Design review of a nanobody against a DUF721 domain-containing protein

The target was a DUF721 domain-containing protein from Comamonadaceae.

Target sequence: MHSRRHIAISLEQAAHTSPMLSSLVKQAQDANARLKCIAPLLPPGLRPHVQPGPLEGDVWCLIVKNSAAASKLRHLLPGLEAHLRNKGWNVNRIQIKILNASPWQSPM

Starting nanobody, numbered sequentially rather than by an antibody scheme: EVQLVESGGGLVQPGRSLTLSCAASGFTFSDHLNGWYRQAPGKQRELVAAILGGLTGYADSVKGRFTISRDNAKNSIYLQMNSLRPEDTALYYCAAINLDTGETYWGQGTQVTVSS

Every structure and binding outcome here was predicted by computation, not measured.

1. The first variant swapped binder Ala50 to Ile and Ile51 to Tyr in CDR2, and Ile97 to Leu in CDR3. Between them, the old residues grazed target Met20, Leu21 and Leu24. When these swaps were modeled, the complex was greatly destabilized, and the starting design remained the running best. No reliable binding arrangement emerged. Crowding was a possible cause, but no single swap could be blamed.

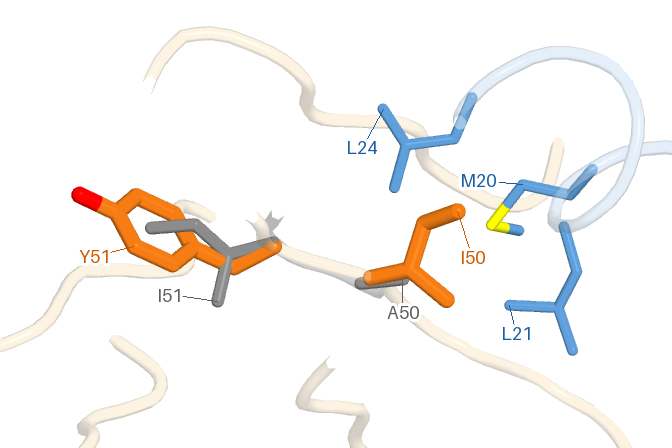
Binder Ala50 to Ile and Ile51 to Tyr, laid onto the earlier pose, with old side chains gray, new ones orange and target Met20, Leu21 and Leu24 blue. Only one of the repeated predictions is pictured each time, with dashes for its possible hydrogen bonds; the discussion ignores those that don't recur across predictions.

2. This variant swapped binder Gly54 to Asp and Tyr58 to Phe in CDR2, and Leu99 to Ile in CDR3. Gly54 had brushed target Pro52, Gly53, Pro54 and Ile63, while the other two skimmed target Met20 and Leu11, respectively. The swaps made predicted binding weaker and were dropped. The binder could not be placed with confidence, perhaps because a charge suited the largely nonpolar patch poorly, though Asp54 was not tested alone.

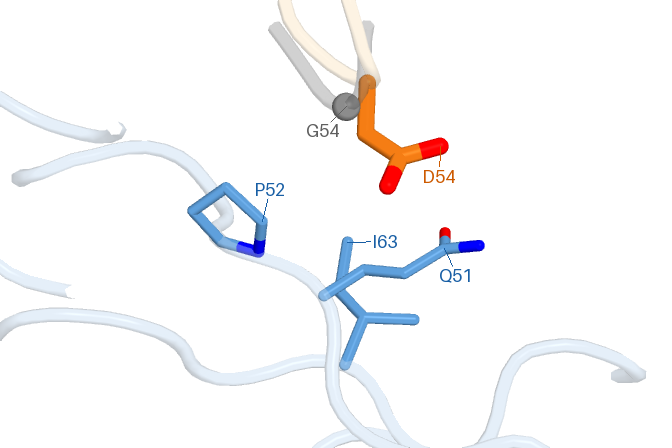
Binder Gly54 to Asp, with target Gln51, Pro52 and Ile63.

3. Binder Gly54 to Phe was tried alone, where glycine had lightly touched that same target patch. As I read the prediction, it was a non-event for binding, so glycine stayed. The ring settled against target Ile63, but binder Leu55 lost its contact with target Gly53, and the two changes may have canceled.

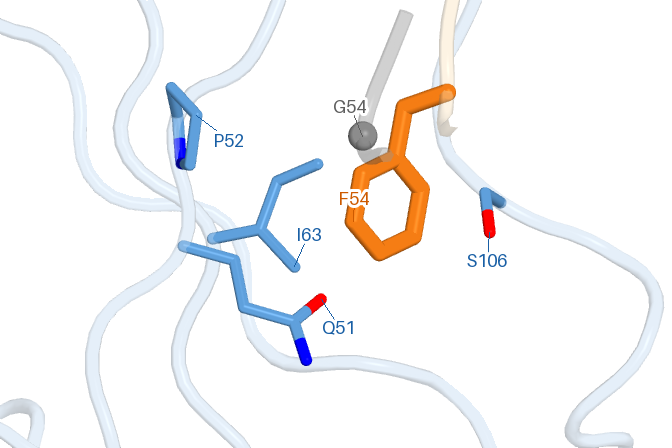
Binder Gly54 to Phe, with target Gln51, Pro52, Ile63 and Ser106.

4. Binder Leu33 to Phe replaced a CDR1 side chain that rested on target Leu21. The binder carrying it underperformed the running best in predicted binding and was set aside. Phe33 reached both Leu21 and Leu24 on the target helix, so the contacts did not explain the loss. Possibly a rigid ring fitted less comfortably than leucine.

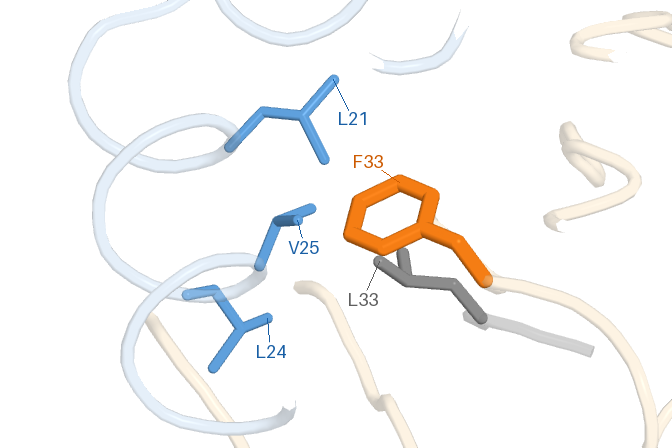
Binder Leu33 to Phe, with target Leu21, Leu24 and Val25.

5. Binder Tyr58 to Met replaced a ring that only grazed target Met20. As a result, predicted affinity was neither gained nor lost, and tyrosine stayed. Methionine made the same marginal contact, suggesting that this side chain contributed little to the interface.

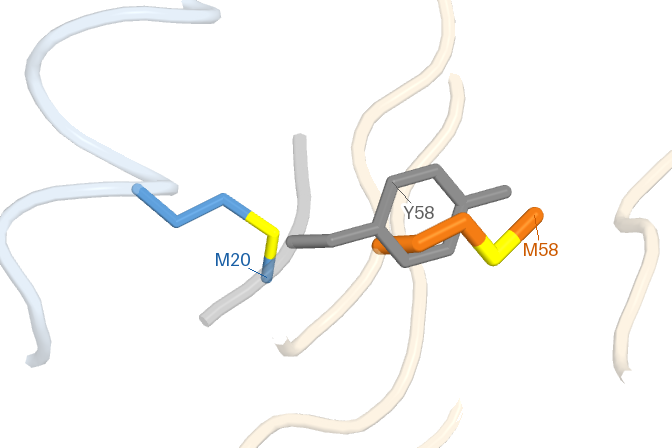
Binder Tyr58 to Met, with target Met20.

6. This variant swapped binder Gly57 to Val and Tyr58 to Val in CDR2, and Asp100 to Arg in CDR3. Gly57 had skimmed target Met20 and Leu24, Tyr58 had skimmed Met20, and Asp100 had no lasting contact. Next to the running best, the variant was predicted to bind better, and all three swaps were carried forward. The pose shifted, and Val57 packed against target Met20 and Leu24, while Val58 stayed peripheral and Arg100 found no steady partner. Covering that hydrophobic helix face with Val57 was the likeliest benefit, although no variant isolated it.

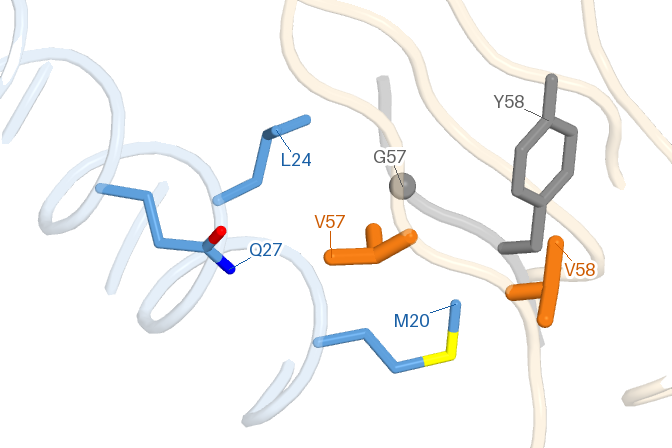
Binder Gly57 to Val and Tyr58 to Val, with target Met20, Leu24 and Gln27.

7. Binder Thr101 to Gln changed a CDR3 residue in faint contact with target His6 and Ser10. When it was modeled, the stability of the complex was essentially unaffected, and threonine was retained. The pose moved, and glutamine held no steady target contact, suggesting that a longer polar side chain had little to engage there.

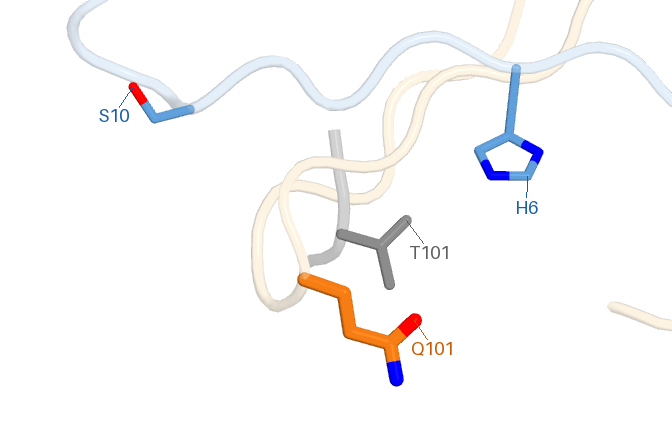
Binder Thr101 to Gln, with target His6 and Ser10.

8. Binder Gly54 to Trp, Val57 to Phe and Thr101 to Ala came together. Gly54 had brushed target Gln51 through Pro54 and Ile63, Val57 had rested on target Met20 and Leu24, and Thr101 had grazed target His6 and Ser10. The swaps made predicted binding much weaker and were discarded. The model found no dependable pose. Two large rings in CDR2 may have been too much bulk, but their effects were not separated.

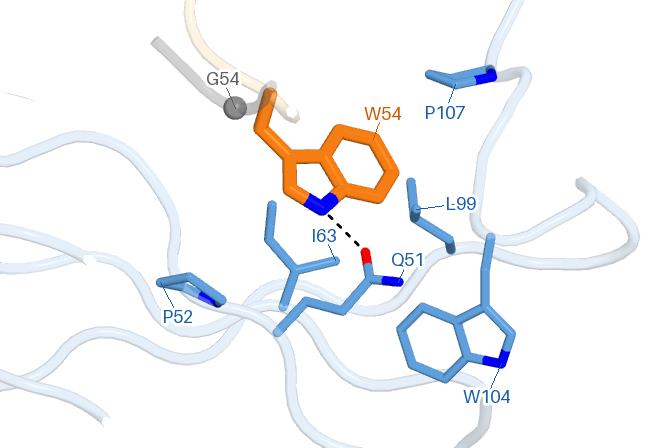
Binder Gly54 to Trp, with target Gln51, Pro52, Ile63, Leu99, Trp104 and Pro107.

9. This variant swapped binder Ala50 to Val, Thr56 to Ile and Val57 to Leu, all in CDR2. Ala50 had lightly touched target Leu21 and Leu24, Thr56 had grazed Leu24, and Val57 had sat against Met20 and Leu24. To my eye, the prediction showed a large loss for binding, and the running best stood. No trustworthy pose remained. All three side chains grew, so the loop may have become too crowded against the helix.

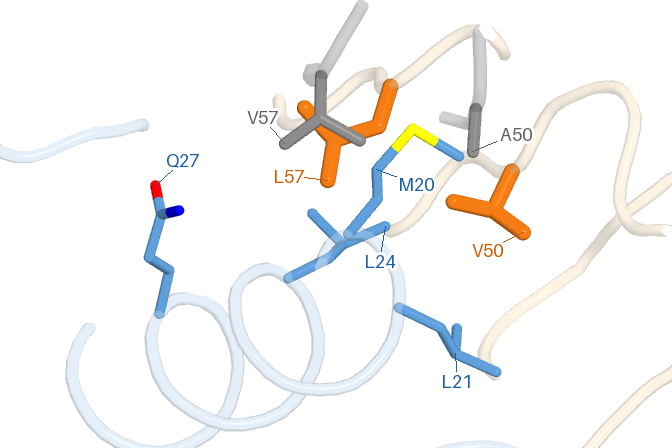
Binder Val57 to Leu and Ala50 to Val, with target Met20, Leu21, Leu24 and Gln27.

10. Binder Gly54 to Phe returned, now alongside Val57, Val58 and Arg100, with the glycine only skimming target Gln51 through Pro54 and Ile63. This binder outperformed the running best in predicted binding and replaced it. In a shifted pose, Phe54 lay against target Gln51, Ile63 and Leu99, although binder Leu55 again lost target Gly53. The same swap had been neutral in variant 3, so the intervening swaps probably let the ring seat more fully.

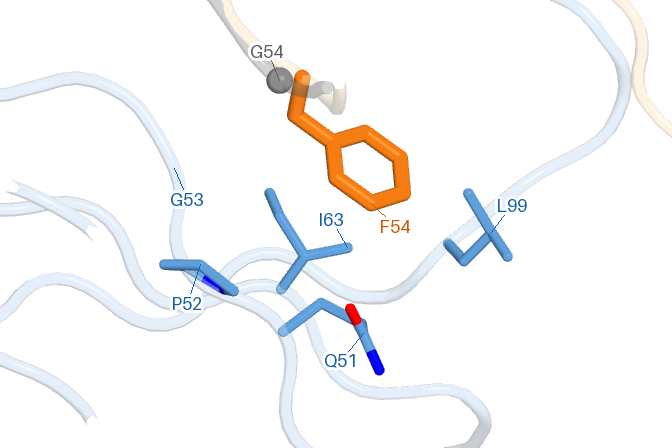
Binder Gly54 to Phe, with target Gln51, Pro52, Gly53, Ile63 and Leu99.

11. Binder Thr56 to Ile was tried alone, replacing a residue that scarcely reached target Leu24. The swap brought neither a gain nor a loss in expected affinity and was not kept. Ile56 lay along target Gln105, Ser106 and Pro107. Binder Phe54 also met target Trp104, binder Ser69 met target Gln105, and binder Arg70 formed a backbone hydrogen bond with target Trp104. Ordering this probably flexible target tail may have cost as much as the contacts returned.

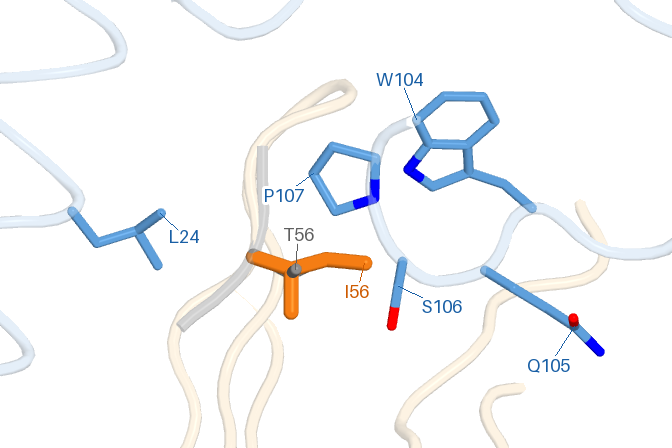
Binder Thr56 to Ile, with target Leu24 and Trp104 through Pro107.

12. Binder Ile51 to Tyr was tested by itself, where isoleucine had only brushed target Leu24. Next to the running best, this variant was predicted to bind far worse and was rejected. Tyrosine made the same faint contact, but the pose shifted. Binder Gly102 lost its backbone hydrogen bond with target Ile9, which instead bonded through its backbone to binder Thr104 and packed against binder Trp106. The ring probably acted indirectly by disturbing how CDR2 sat, and may also have hurt variant 1.

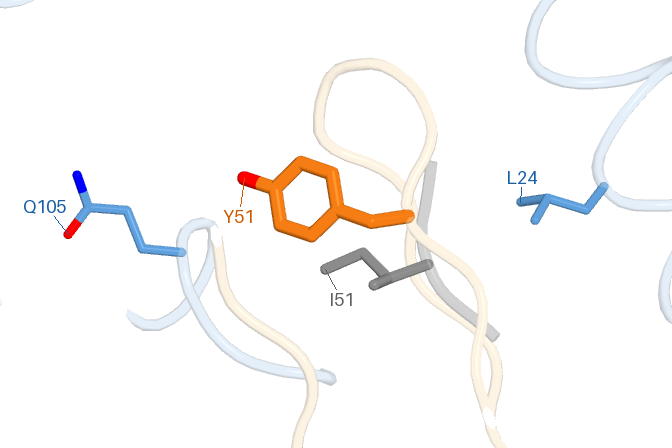
Binder Ile51 to Tyr, with target Leu24 and Gln105.

13. This variant swapped binder Val57 to Trp, along with Leu99 to Phe and Glu103 to Phe in CDR3. Val57 had packed against target Met20 and Leu24, Leu99 against target Leu11, and Glu103 against target Ala8. When the swaps were modeled, the complex was severely destabilized, and none was kept. No convincing pose was found. Every variant enlarging Val57 had fared badly, hinting at limited room, though always with other swaps present.

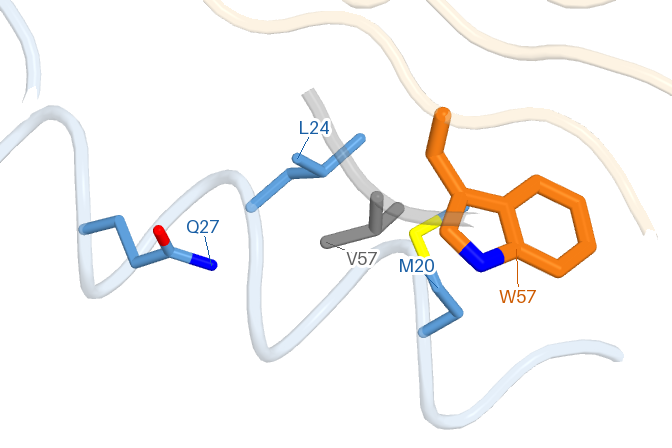
Binder Val57 to Trp, with target Met20, Leu24 and Gln27.

14. Binder Leu52 to Phe in CDR2 joined Thr101 to Gln and Gly102 to Ala in CDR3. Leu52 had rested on target Leu24 and Ala28, Thr101 had no steady partner, and Gly102 had shared a backbone hydrogen bond with target Ile9. The swaps made computed binding far weaker and were dropped. Those contacts survived, Ala102 added target Ser10, and binder Leu55 regained target Gly53, so the contacts left the loss unexplained. Strain from the ring or from replacing a flexible glycine was possible.

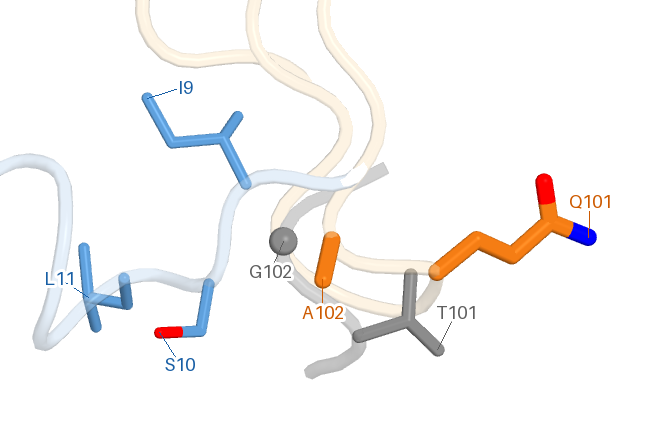
Binder Gly102 to Ala and Thr101 to Gln, with target Ile9, Ser10 and Leu11.

15. Binder Leu55 to Ile reshaped a CDR2 side chain lying against target Gln27, Ala28 and Pro54. The way I saw it, this was a gain for predicted binding, and it became the running best. Ile55 kept those partners and added target Leu24 and Gly53. Binder Phe54 gained packing and a backbone hydrogen bond with target Trp104, and binder Thr56 met target Ser106. Since leucine and isoleucine are the same size, branching nearer the backbone probably gave a closer fit.

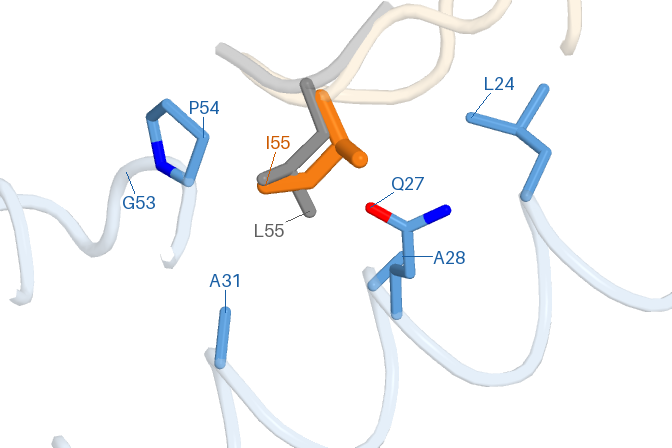
Binder Leu55 to Ile, with target Leu24, Gln27, Ala28, Ala31, Gly53 and Pro54.

16. Binder Ile55 to Phe enlarged the residue touching target Leu24, Gln27, Ala28, Gly53 and Pro54. The binder carrying it roughly matched the running best in predicted binding, and isoleucine stayed. The ring reached target Ala31 but left Leu24. As the pose shifted, binder Leu52 lost target Ala28, binder Tyr78 lost target Pro103, and binder Gly102 lost its hydrogen bond to target Ile9. The site seemed to accept a ring through rearrangement, with no net benefit.

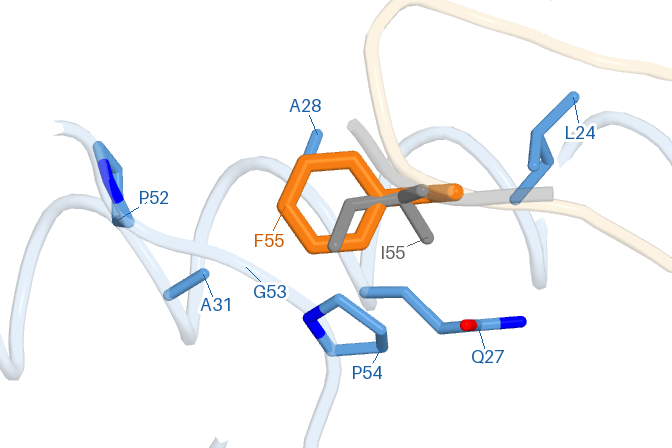
Binder Ile55 to Phe, with target Leu24, Gln27, Ala28, Ala31 and Pro52 through Pro54.

17. This variant swapped binder Ile51 to Leu, Leu52 to Tyr and Phe54 to His. Ile51 had grazed target Leu24 and Trp104, Leu52 had covered target Leu24, Val25 and Ala28, and Phe54 had engaged target Gln51, Ile63 and Trp104. Next to the running best, it was predicted to bind worse and was not kept. In a shifted pose, Leu51 grazed only Leu24, and Tyr52 traded target Val25 for Leu11. His54 hydrogen-bonded to target Gln51 and kept Ile63 but lost Trp104, while binder Thr56, Thr67 and Ser69 released the target tail. The new bond may not have repaid the lost packing, though the swaps were not separated.

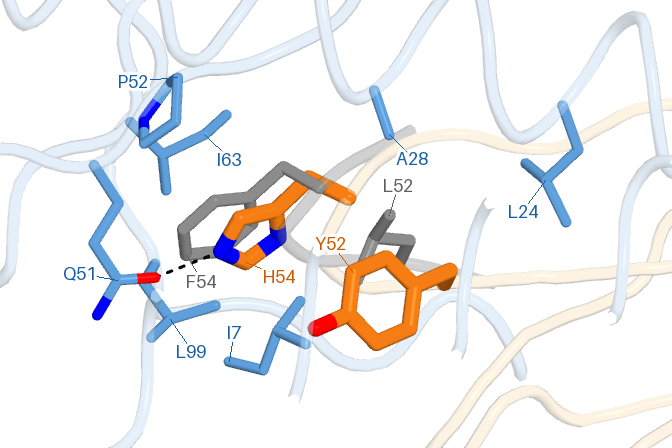
Binder Phe54 to His and Leu52 to Tyr, with target residues including Leu24, Ala28, Gln51 and Ile63.

The best design was variant 15, predicted to bind far better than the start, with a confidently modeled interface. It carried Gly54 to Phe, Leu55 to Ile, Gly57 to Val, Tyr58 to Val and Asp100 to Arg.

Final sequence: EVQLVESGGGLVQPGRSLTLSCAASGFTFSDHLNGWYRQAPGKQRELVAAILGFITVVADSVKGRFTISRDNAKNSIYLQMNSLRPEDTALYYCAAINLRTGETYWGQGTQVTVSS

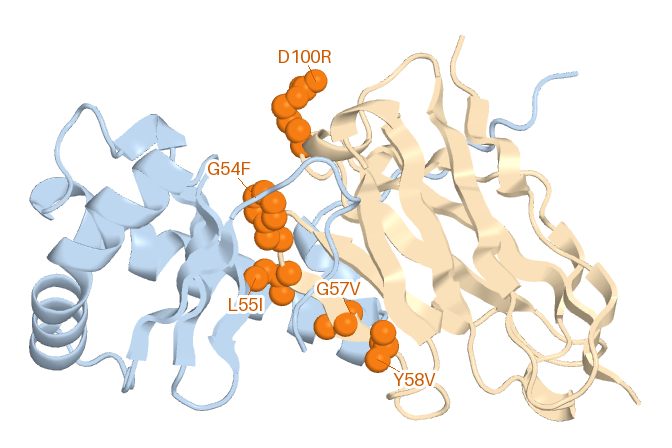
The whole final complex, with the target pale blue, the binder pale orange and side chains that differ from the start as orange spheres.

The predictions favored closely fitted aliphatic side chains against the target helix from Met20 to Ala28: binder Leu33, Leu47, Leu52, Ile55 and Val57. With the swaps of variant 6 in place, they also favored Phe54 against target Gln51 and Ile63. CDR3 held the target's N-terminal loop through backbone hydrogen bonds, from binder Gly102 to target Ile9 and binder Thr104 to target Ile7, with binder Leu99 on target Leu11. Framework residues including Ser69, Arg70 and Tyr78 met target Pro103 through Gln105. Single swaps at binder positions 56, 58 and 101 made little difference.

The predictions argued against Tyr at binder position 51 and Phe at 33. Less certainly, because the swaps came in groups, they disfavored enlarging binder Ala50, Val57 or Gly102, rings at 52, and Asp, His or Trp at 54. Overall, they favored hydrophobic side chains of matching shape over added bulk or extra contacts alone.